Researcher: The target is a FAS1 domain-containing protein from Rotaria socialis.

Target sequence: MFVVNVFAPIDAAFNKLPSGTLDNLLKPENRLLFITVLTYHVIGGREYTSTRLLVTKPPFNLTTLEGNTTSITLSGNNLKINDAIIIIADVLATNGIIHVLDTVLLPPSRQQDADQQTIYLCIMVIS

Starting minibinder sequence: MSREEKAKFLGKLFMGLAILAVADASERKPEEARERFKRIFGPYTENFDEIFDEFKKELEKLQ

Modelled complex:
Amino acid sequence: MFVVNVFAPIDAAFNKLPSGTLDNLLKPENRLLFITVLTYHVIGGREYTSTRLLVTKPPFNLTTLEGNTTSITLSGNNLKINDAIIIIADVLATNGIIHVLDTVLLPPSRQQDADQQTIYLCIMVIS
Amino acid sequence: MSREEKAKFLGKLFMGLAILAVADASERKPEEARERFKRIFGPYTENFDEIFDEFKKELEKLQ
Repeated sequence: MFVVNVFAPIDAAFNKLPSGTLDNLLKPENRLLFITVLTYHVIGGREYTSTRLLVTKPPFNLTTLEGNTTSITLSGNNLKINDAIIIIADVLATNGIIHVLDTVLLPPSRQQDADQQTIYLCIMVIS
Repeated sequence: MSREEKAKFLGKLFMGLAILAVADASERKPEEARERFKRIFGPYTENFDEIFDEFKKELEKLQ
């Protein structure tokens, strides 16, 4: 069974980005950067409910659609992905689950990507 | 656009893409979804309809 887990930042999370990063995400010439960031928020395969995340016993890593890993941790009662807090968990939909974040996830690497076809899933803005 | 407007635009775009990624757009009236997101993002995105069609096709490959 394949599902899509999306970690979606709120509007306020984007306000926390460095000023140059926010502007660069909107530039048409940087559409690959935007797709890279977007796919870093997507984890496919199995359903990662908050319960499953807890039972897996953080800390542990998950591999994103972008190809790099994210770190799932537990800080007090807060589930976190990298530095972001999951503020609304388990928003269930037909083909997956949405978790809402207070912070934008930024991938650690700007180069290397093994799955170019996956990136095209998220071209909604440019071209 | 101000910084706040840019952040709101990106937030809405990510949320819209999240909804499409986890929903079966073909079963949830994909043309209604297209029109809603086109109304929101169309002024800022050239060739929205072509991008939307490519996104639908790629989503089907994940299933």

Modeller: All the structures and effects on binding here are a model's predictions, not measurements.

Researcher: The first mutant is Leu17→Phe/Ser26→Ala/Glu54→Asp. The starting binder has no reliable pose, so the old residues have no contacts to report. Is the mutant predicted to be a stronger binder?

Modeller: Yes, stronger, and it becomes the working design. Phe17 rests on the target's Leu38, while Asp54 forms a salt bridge with the target's Arg31 and lies against Ile35. Ala26 makes no lasting contact. A hydrophobic contact and a charge pair plausibly help to place the binder, but no single substitution can take the credit.

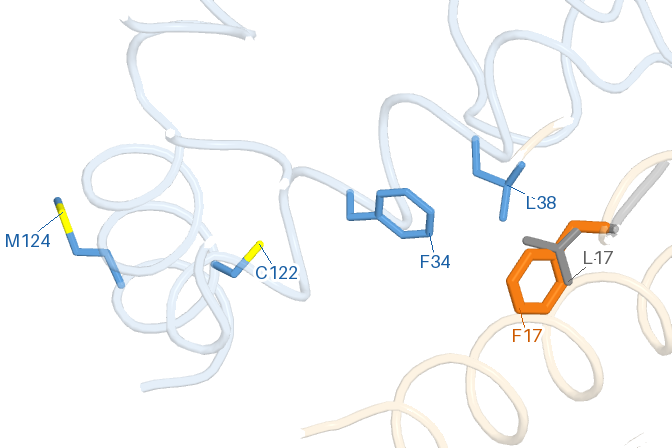
Leu17→Phe near the target's Phe34 and Leu38, with the old side chain in gray, the new one in orange and target residues in blue. These views use one predicted model apiece and draw its polar contacts as dashes; some don't hold up in repeat predictions, and the text doesn't count them.

Researcher: Next is Leu13→Lys/Ile19→Val. In the binder's first helix, Leu13 leans on the target's Phe34 and Ile19 grazes its Ile98. Is this mutant predicted to bind more strongly?

Modeller: No, it appears to bind far more weakly, with no dependable pose. Putting a charge against an aromatic ring may be the problem, though the shorter side chain at 19 could contribute.

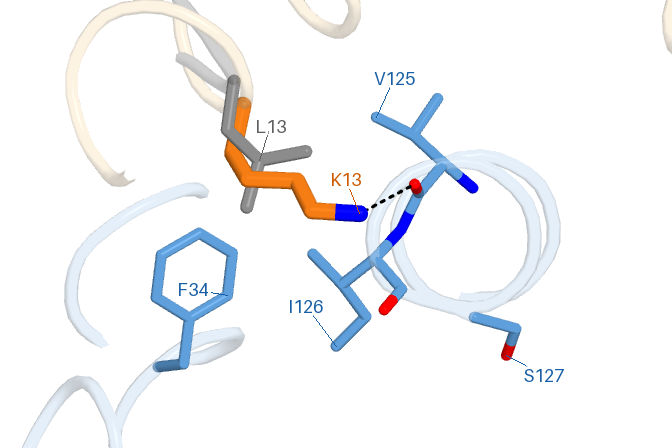
Leu13→Lys with the target's Phe34, Val125 and Ile126.

Researcher: Asp54, in the binder's third helix, pairs with the target's Arg31 and touches Ile35. Would Asp54→Tyr make binding worse or better?

Modeller: Worse, by the prediction, and the pose becomes uncertain. Tyrosine is bulky and uncharged, so the likely cost is the salt bridge. Asp54 stays.

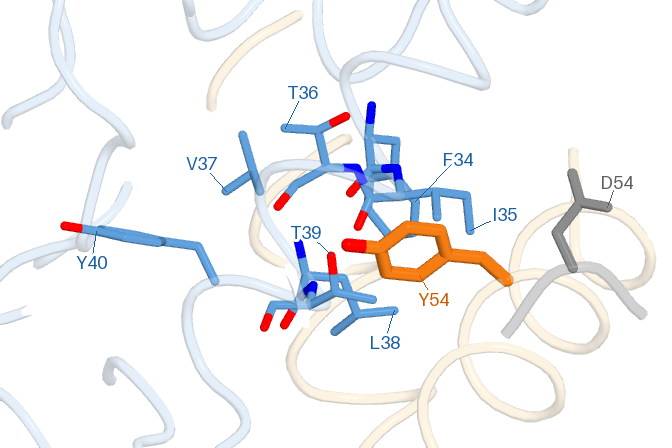
Asp54→Tyr laid onto the working design's pose, near the target's Ile35, Leu38 and Thr39.

Researcher: The binder's Ala18, in the first helix, touches the target's Val6. What does Ala18→Leu do to affinity?

Modeller: It raises the predicted affinity greatly, so Leu18 joins the working design. Leucine keeps Val6 and also reaches the target's Ala8, Leu38 and His41, apparently filling a hollow that alanine leaves open. The binder's Phe17 and Val22 gain contacts with the target's Phe34 and Val6 respectively, although the binder's Glu50 loses a salt bridge to Arg31.

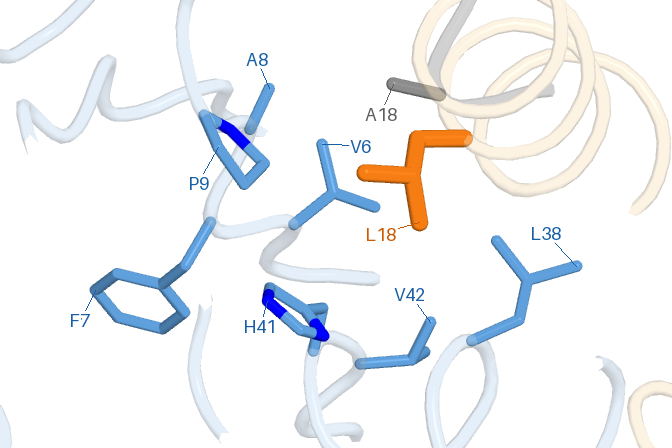
Ala18→Leu among the target's Val6, Ala8, Leu38 and His41.

Researcher: Consider Leu18→Tyr/Ala21→Leu/Ile51→Phe. Leu18 occupies that hollow, Ala21 skims the target's Val4 and Val6, and Ile51 lies against its Arg31 and Phe34. Is this a stronger binder?

Modeller: No, it is predicted to be much weaker, and no clear pose emerges. All three side chains grow, which suggests crowding, but the blame can't be assigned to any one.

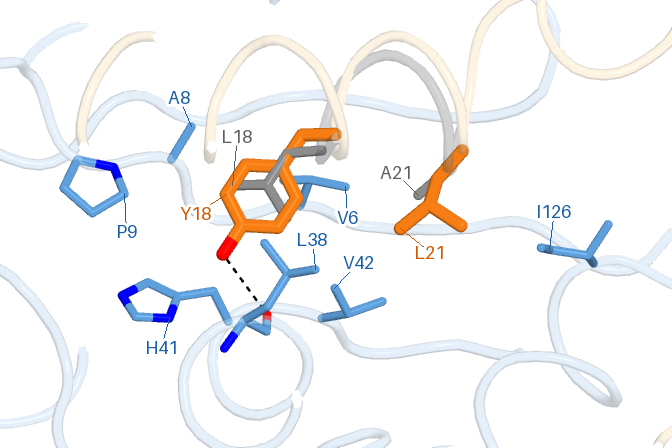
Leu18→Tyr/Ala21→Leu near the target's Val6, Ala8, Leu38 and His41.

Researcher: The binder's Ala7 sits against the target's Phe14 and Asn15. Is the Ala7→Glu mutant predicted to bind more strongly?

Modeller: No, it appears to bind much more weakly. Glu7 touches the same residues, while the binder's Phe55 loses the target's Val42. A carboxylate is probably unwelcome beside a phenyl ring, with the target's acidic Asp11 also nearby.

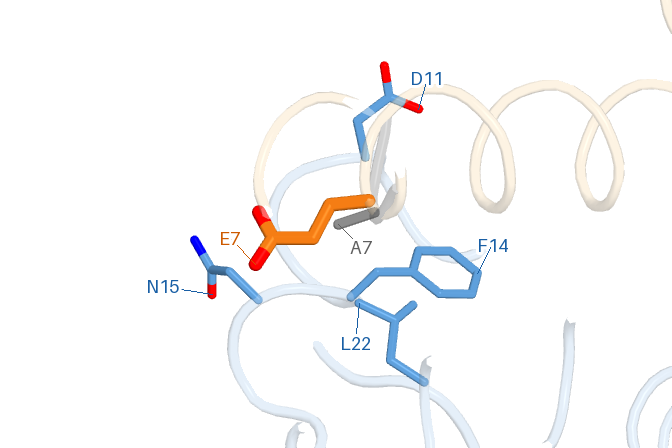
Ala7→Glu beside the target's Asp11, Phe14 and Asn15.

Researcher: Would Leu18→Ala/Thr45→Ala make binding worse or better? Leu18 contacts the target's Val6, Ala8, Leu38 and His41, while Thr45, in a binder loop, has no regular partner.

Modeller: Far worse, according to the model. Ala18 retains only Val6, and Ala45 stays clear of the target. The binder's Val22 and Leu62 also lose contacts, though a few appear elsewhere. Emptying the hollow is the likelier cause, since it reverses the earlier gain.

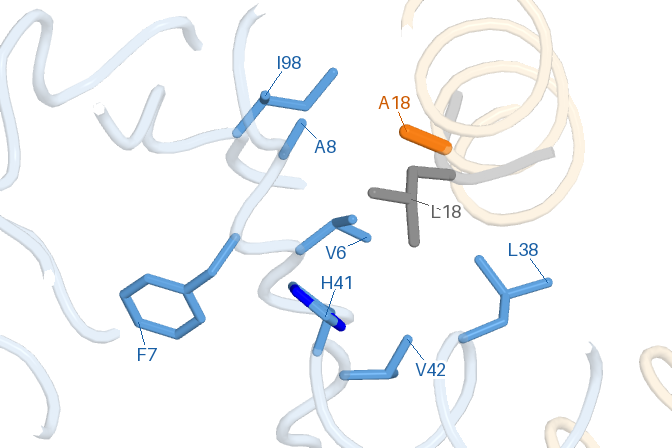
Leu18→Ala with the target's Val6, Ala8, Leu38 and His41.

Researcher: The binder's own Phe14 nestles among the target's Pro9, Phe14, Phe34, Val37, Leu38 and His41. What does Phe14→Lys do to affinity?

Modeller: It sharply reduces the predicted affinity, and the binder no longer docks convincingly. This largely hydrophobic pocket suits a broad aromatic ring. Lysine would presumably fill it poorly and bury a charge with no acid to pair with.

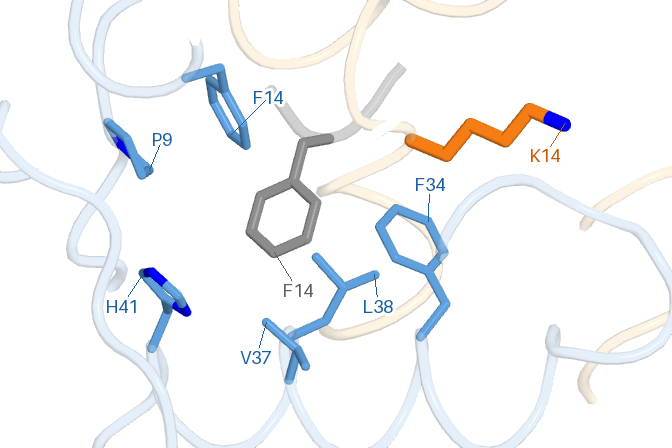
The binder's Phe14→Lys among the target's Pro9, Phe14, Phe34, Val37, Leu38 and His41.

Researcher: Glu58, in the binder's third helix, lies along the target's Thr39 and Leu65. Is the Glu58→Asp mutant a stronger binder?

Modeller: No, it is predicted to be far weaker, with no trustworthy pose. The charge is unchanged, so length seems to matter. Glutamate's extra methylene may supply the packing, and it also suits a helix better.

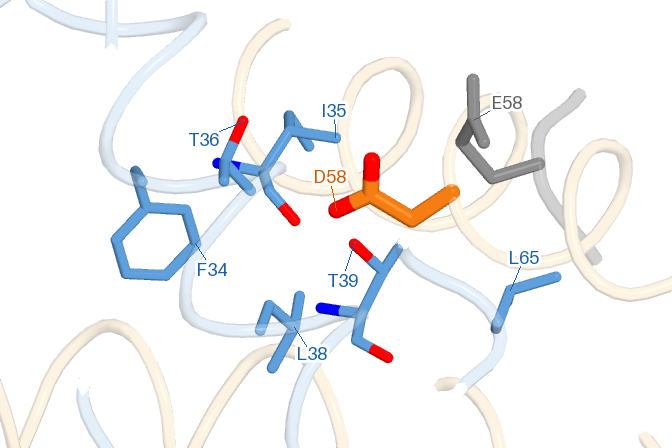
Glu58→Asp laid onto the working design's pose, near the target's Thr39 and Leu65.

Researcher: Next is Met15→Phe/Asp24→Leu, both in the first helix. Met15 rests on the target's Ala8, and Asp24 has no persistent contact. Is the mutant predicted to bind more strongly?

Modeller: Yes, it appears to bind much more strongly, and both substitutions enter the working design. Phe15 only brushes the target's Ala8, and Leu24 its Phe2, which hardly explains the gain. However, the binder's Ala25 now lies against Phe2 and forms a backbone-to-backbone hydrogen bond with it, and Ile19 settles onto the target's Ile98. The binder's Phe9 and Val22 give up some contacts. The helix may simply seat better, through either substitution or both.

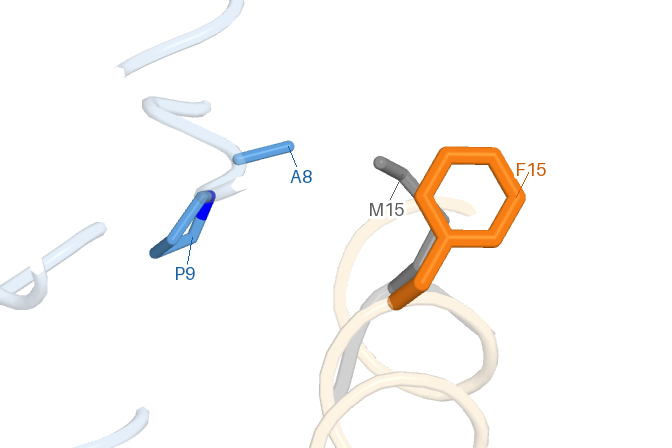
Met15→Phe beside the target's Ala8 and Pro9.

Researcher: In this working design, Ala7 still touches the target's Phe14 and Asn15. Would Ala7→Glu now make binding worse or better?

Modeller: Far worse again in the prediction. Glu7 additionally reaches the target's Leu22, but the binder loses Lys12's salt bridge to Asp11 and Ala25's backbone bond to Phe2. Some contacts form elsewhere, yet an acid in these hydrophobic surroundings still seems costly.

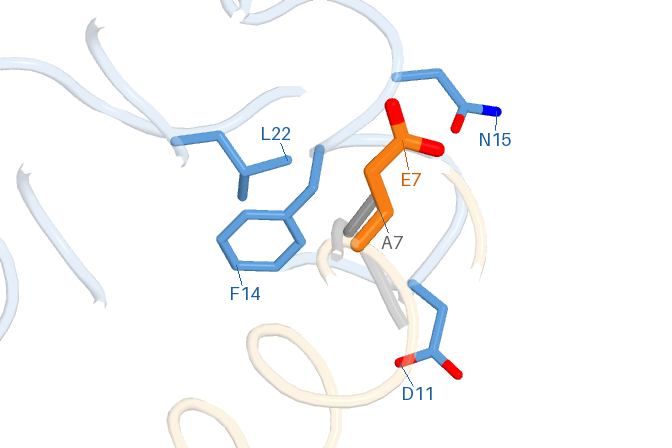
Ala7→Glu with the target's Asp11, Phe14, Asn15 and Leu22.

Researcher: What does Ala7→Glu/Gly11→Ser/Asp49→Ala do to affinity? Ala7 has those same neighbours, Gly11 lightly touches the target's Asp11 and Phe14, and Asp49 has no stable contact.

Modeller: It greatly reduces the predicted affinity, and the pose is unresolved. Glu7 is damaging by itself, so this says little about the other two substitutions.

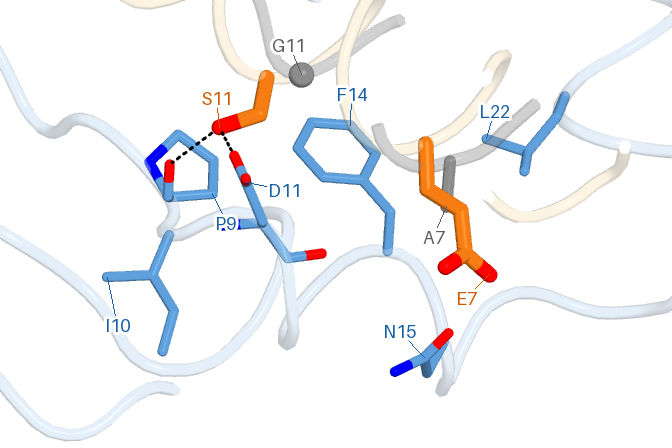
Ala7→Glu/Gly11→Ser near the target's Asp11, Phe14, Asn15 and Leu22.

Researcher: The binder's Ala23 makes no consistent contact with the target. Is the Ala23→Gly mutant a stronger binder?

Modeller: No, it is predicted to be much weaker. Gly23 makes no lasting contact either, so the effect is probably indirect: glycine tends to loosen a helix. Nearby, Ala25 trades its backbone bond with the target's Phe2 for one with Asn95, and farther off the binder's Leu59 loses the target's Leu65.

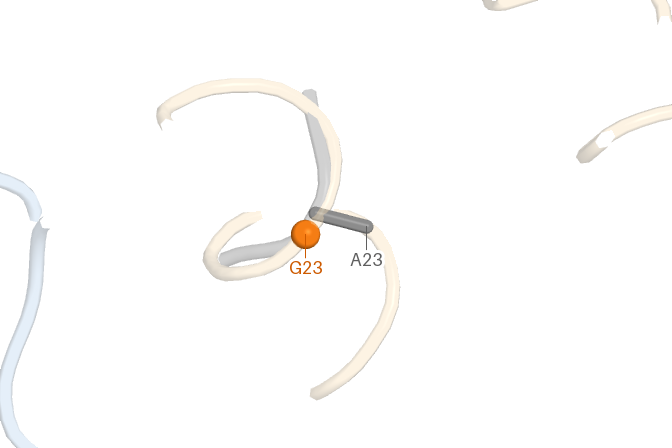
Ala23→Gly, with no target residue near enough to be drawn.

Researcher: Take Leu18→Ala alone, where leucine contacts the target's Val6, Ala8, Leu38 and His41. Is that mutant predicted to bind more strongly?

Modeller: No, it appears to bind far more weakly. Only Val6 remains in reach, and the binder's Ile19 and Val22 slip off the target's Ile98 and Val6. New contacts near the binder's N-terminus don't compensate. With the substitution isolated, Leu18 looks like an anchor that also holds its neighbours in place.

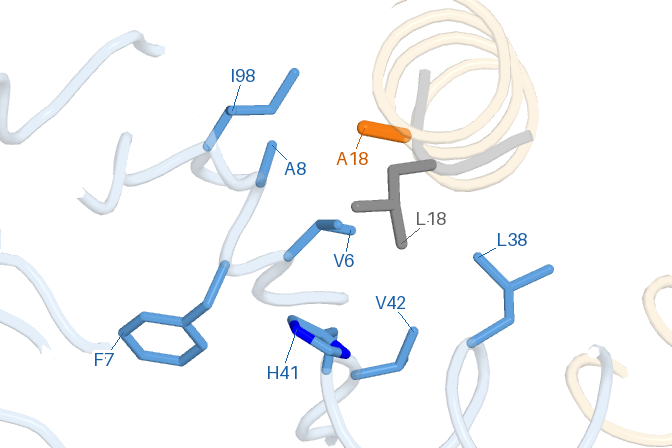
Leu18→Ala among the target's Val6, Ala8, Leu38, His41 and Ile98.

Researcher: Would Ala7→Glu/Gly11→Ser/Ile51→Leu make binding worse or better? Ala7 meets the target's Phe14 and Asn15, Gly11 grazes its Asp11 and Phe14, and Ile51 rests on its Arg31 and Phe34.

Modeller: The model says far worse. Glu7 keeps both neighbours, Ser11 hydrogen-bonds to the target's Asp11 and presses on Phe14, and Leu51 adds Ile35. Meanwhile, the binder loses hydrogen bonds to the backbone of the target's Phe2 and Pro28, and Phe55 leaves Val42. Glu7 is again the likely burden, and the added contacts don't offset the losses.

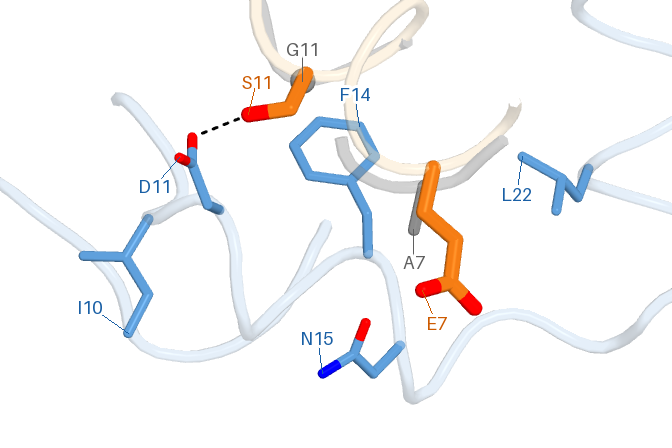
Ala7→Glu/Gly11→Ser beside the target's Asp11, Phe14 and Asn15.

Researcher: The binder's Glu4 only just reaches the target's Asn15. What does Glu4→Lys do to affinity?

Modeller: It reduces the predicted affinity substantially. Lys4 makes the same glancing contact, so nothing local explains the drop. Farther away, the binder's Ala25 loses its backbone bond to the target's Phe2, and Leu59 loses Leu65, which hints at a shifted pose.

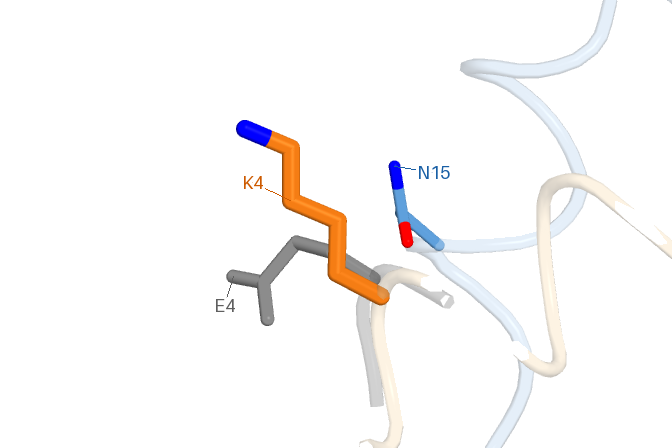
Glu4→Lys beside the target's Asn15.

Researcher: Is Glu4→Lys/Ala7→Ile/Glu27→Gly a stronger binder? Glu4 brushes the target's Asn15, Ala7 lies on its Phe14 and Asn15, and Glu27, in a binder loop, has no steady partner.

Modeller: No, it is predicted to bind about as well, so the working design is unchanged. Lys4 has no lasting contact, Ile7 keeps both neighbours and adds the target's Leu22, and Gly27 skims its Met1. Since Lys4 alone is costly, Ile7, Gly27 or both seem to compensate. Isoleucine's fit also suggests that glutamate's trouble at 7 is charge more than size.

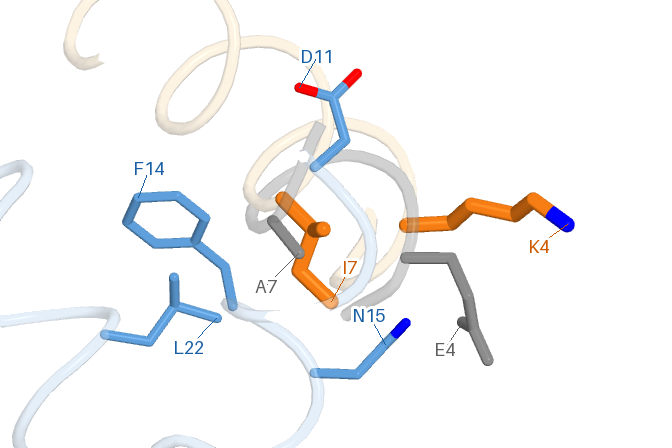
Glu4→Lys/Ala7→Ile near the target's Phe14, Asn15 and Leu22.

Researcher: Lys61, in the binder's third helix, leans on the target's Leu65. Is the Lys61→Arg mutant predicted to bind more strongly?

Modeller: No, it appears comparable, and Lys61 stays. Arginine keeps the contact and adds a hydrogen bond to Leu65's backbone, while the binder's Ala26 loses the target's Thr94. Either long, basic side chain seems adequate here.

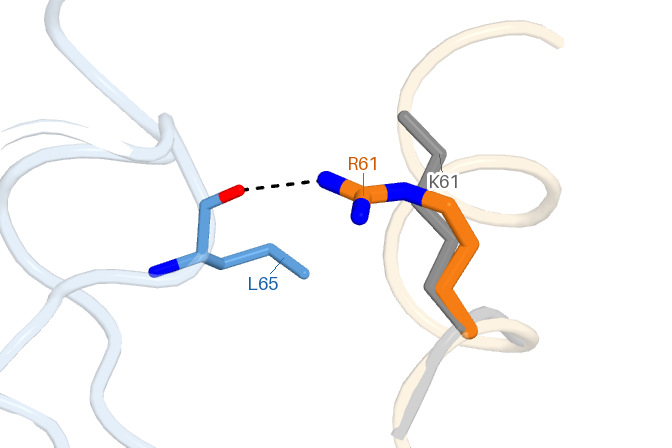
Lys61→Arg beside the target's Leu65.

Researcher: Would Asp54→Glu/Leu62→Val make binding worse or better? Asp54 pairs with the target's Arg31 and touches Ile35, and Leu62 sits against its Phe2, Gly44 and Leu65.

Modeller: Far worse, as modelled. Glu54 keeps Ile35 but loses the salt bridge, while Val62 retains all three neighbours. The longer acid may be poorly placed for Arg31, though valine's smaller size and weaker helix preference could also matter.

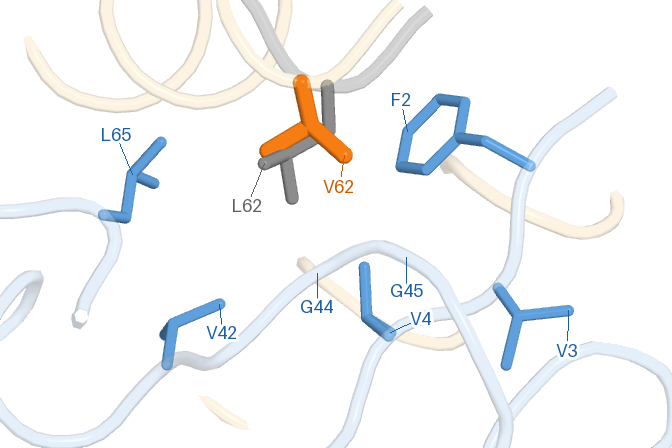
Leu62→Val among the target's Phe2, Gly44 and Leu65.

Researcher: Which design comes out best overall?

Modeller: The working design carrying Met15→Phe/Leu17→Phe/Ala18→Leu/Asp24→Leu/Ser26→Ala/Glu54→Asp. It is predicted to bind far better than the starting binder, with a confidently modelled interface.

Its sequence is: MSREEKAKFLGKLFFGFLILAVALAAERKPEEARERFKRIFGPYTENFDEIFDDFKKELEKLQ

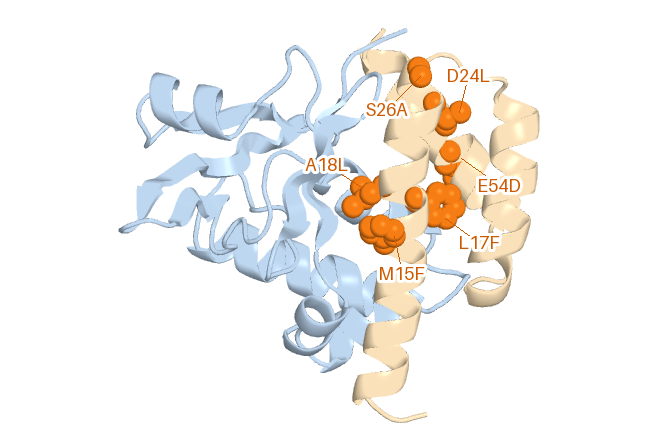
The whole final complex, with the target in pale blue, the binder in pale orange and the side chains that differ from the start as orange spheres.

Researcher: What does this target want from a binder?

Modeller: The predictions favor a hydrophobic face on the binder's first helix. It centres on an aromatic ring at 14, in the pocket around the target's Phe34, Val37 and Leu38, and a leucine at 18, reaching Val6, Ala8, Leu38 and His41. The binder's Leu10, Leu13 and Phe17 extend that face over Phe34, while Ile19 and Val22 cover the target's Ile98. Phe15 and Leu24 are favored as a pair, and come with a backbone bond from Ala25 to the target's Phe2.

On the third helix, the predictions favor a short acid at 54 for the target's Arg31, and glutamate's length at 58 against Thr39 and Leu65. The binder's Phe55 and Leu62 add hydrophobic packing, and position 61 accepts lysine or arginine.

They disfavor an acid at 7, where an apolar side chain seems to fit, as well as lysine at 14, alanine at 18, glycine at 23 and lysine at 4 on its own. Lysine at 13 and extra bulk at 18, 21 and 51 also look risky, though those appear only in combinations.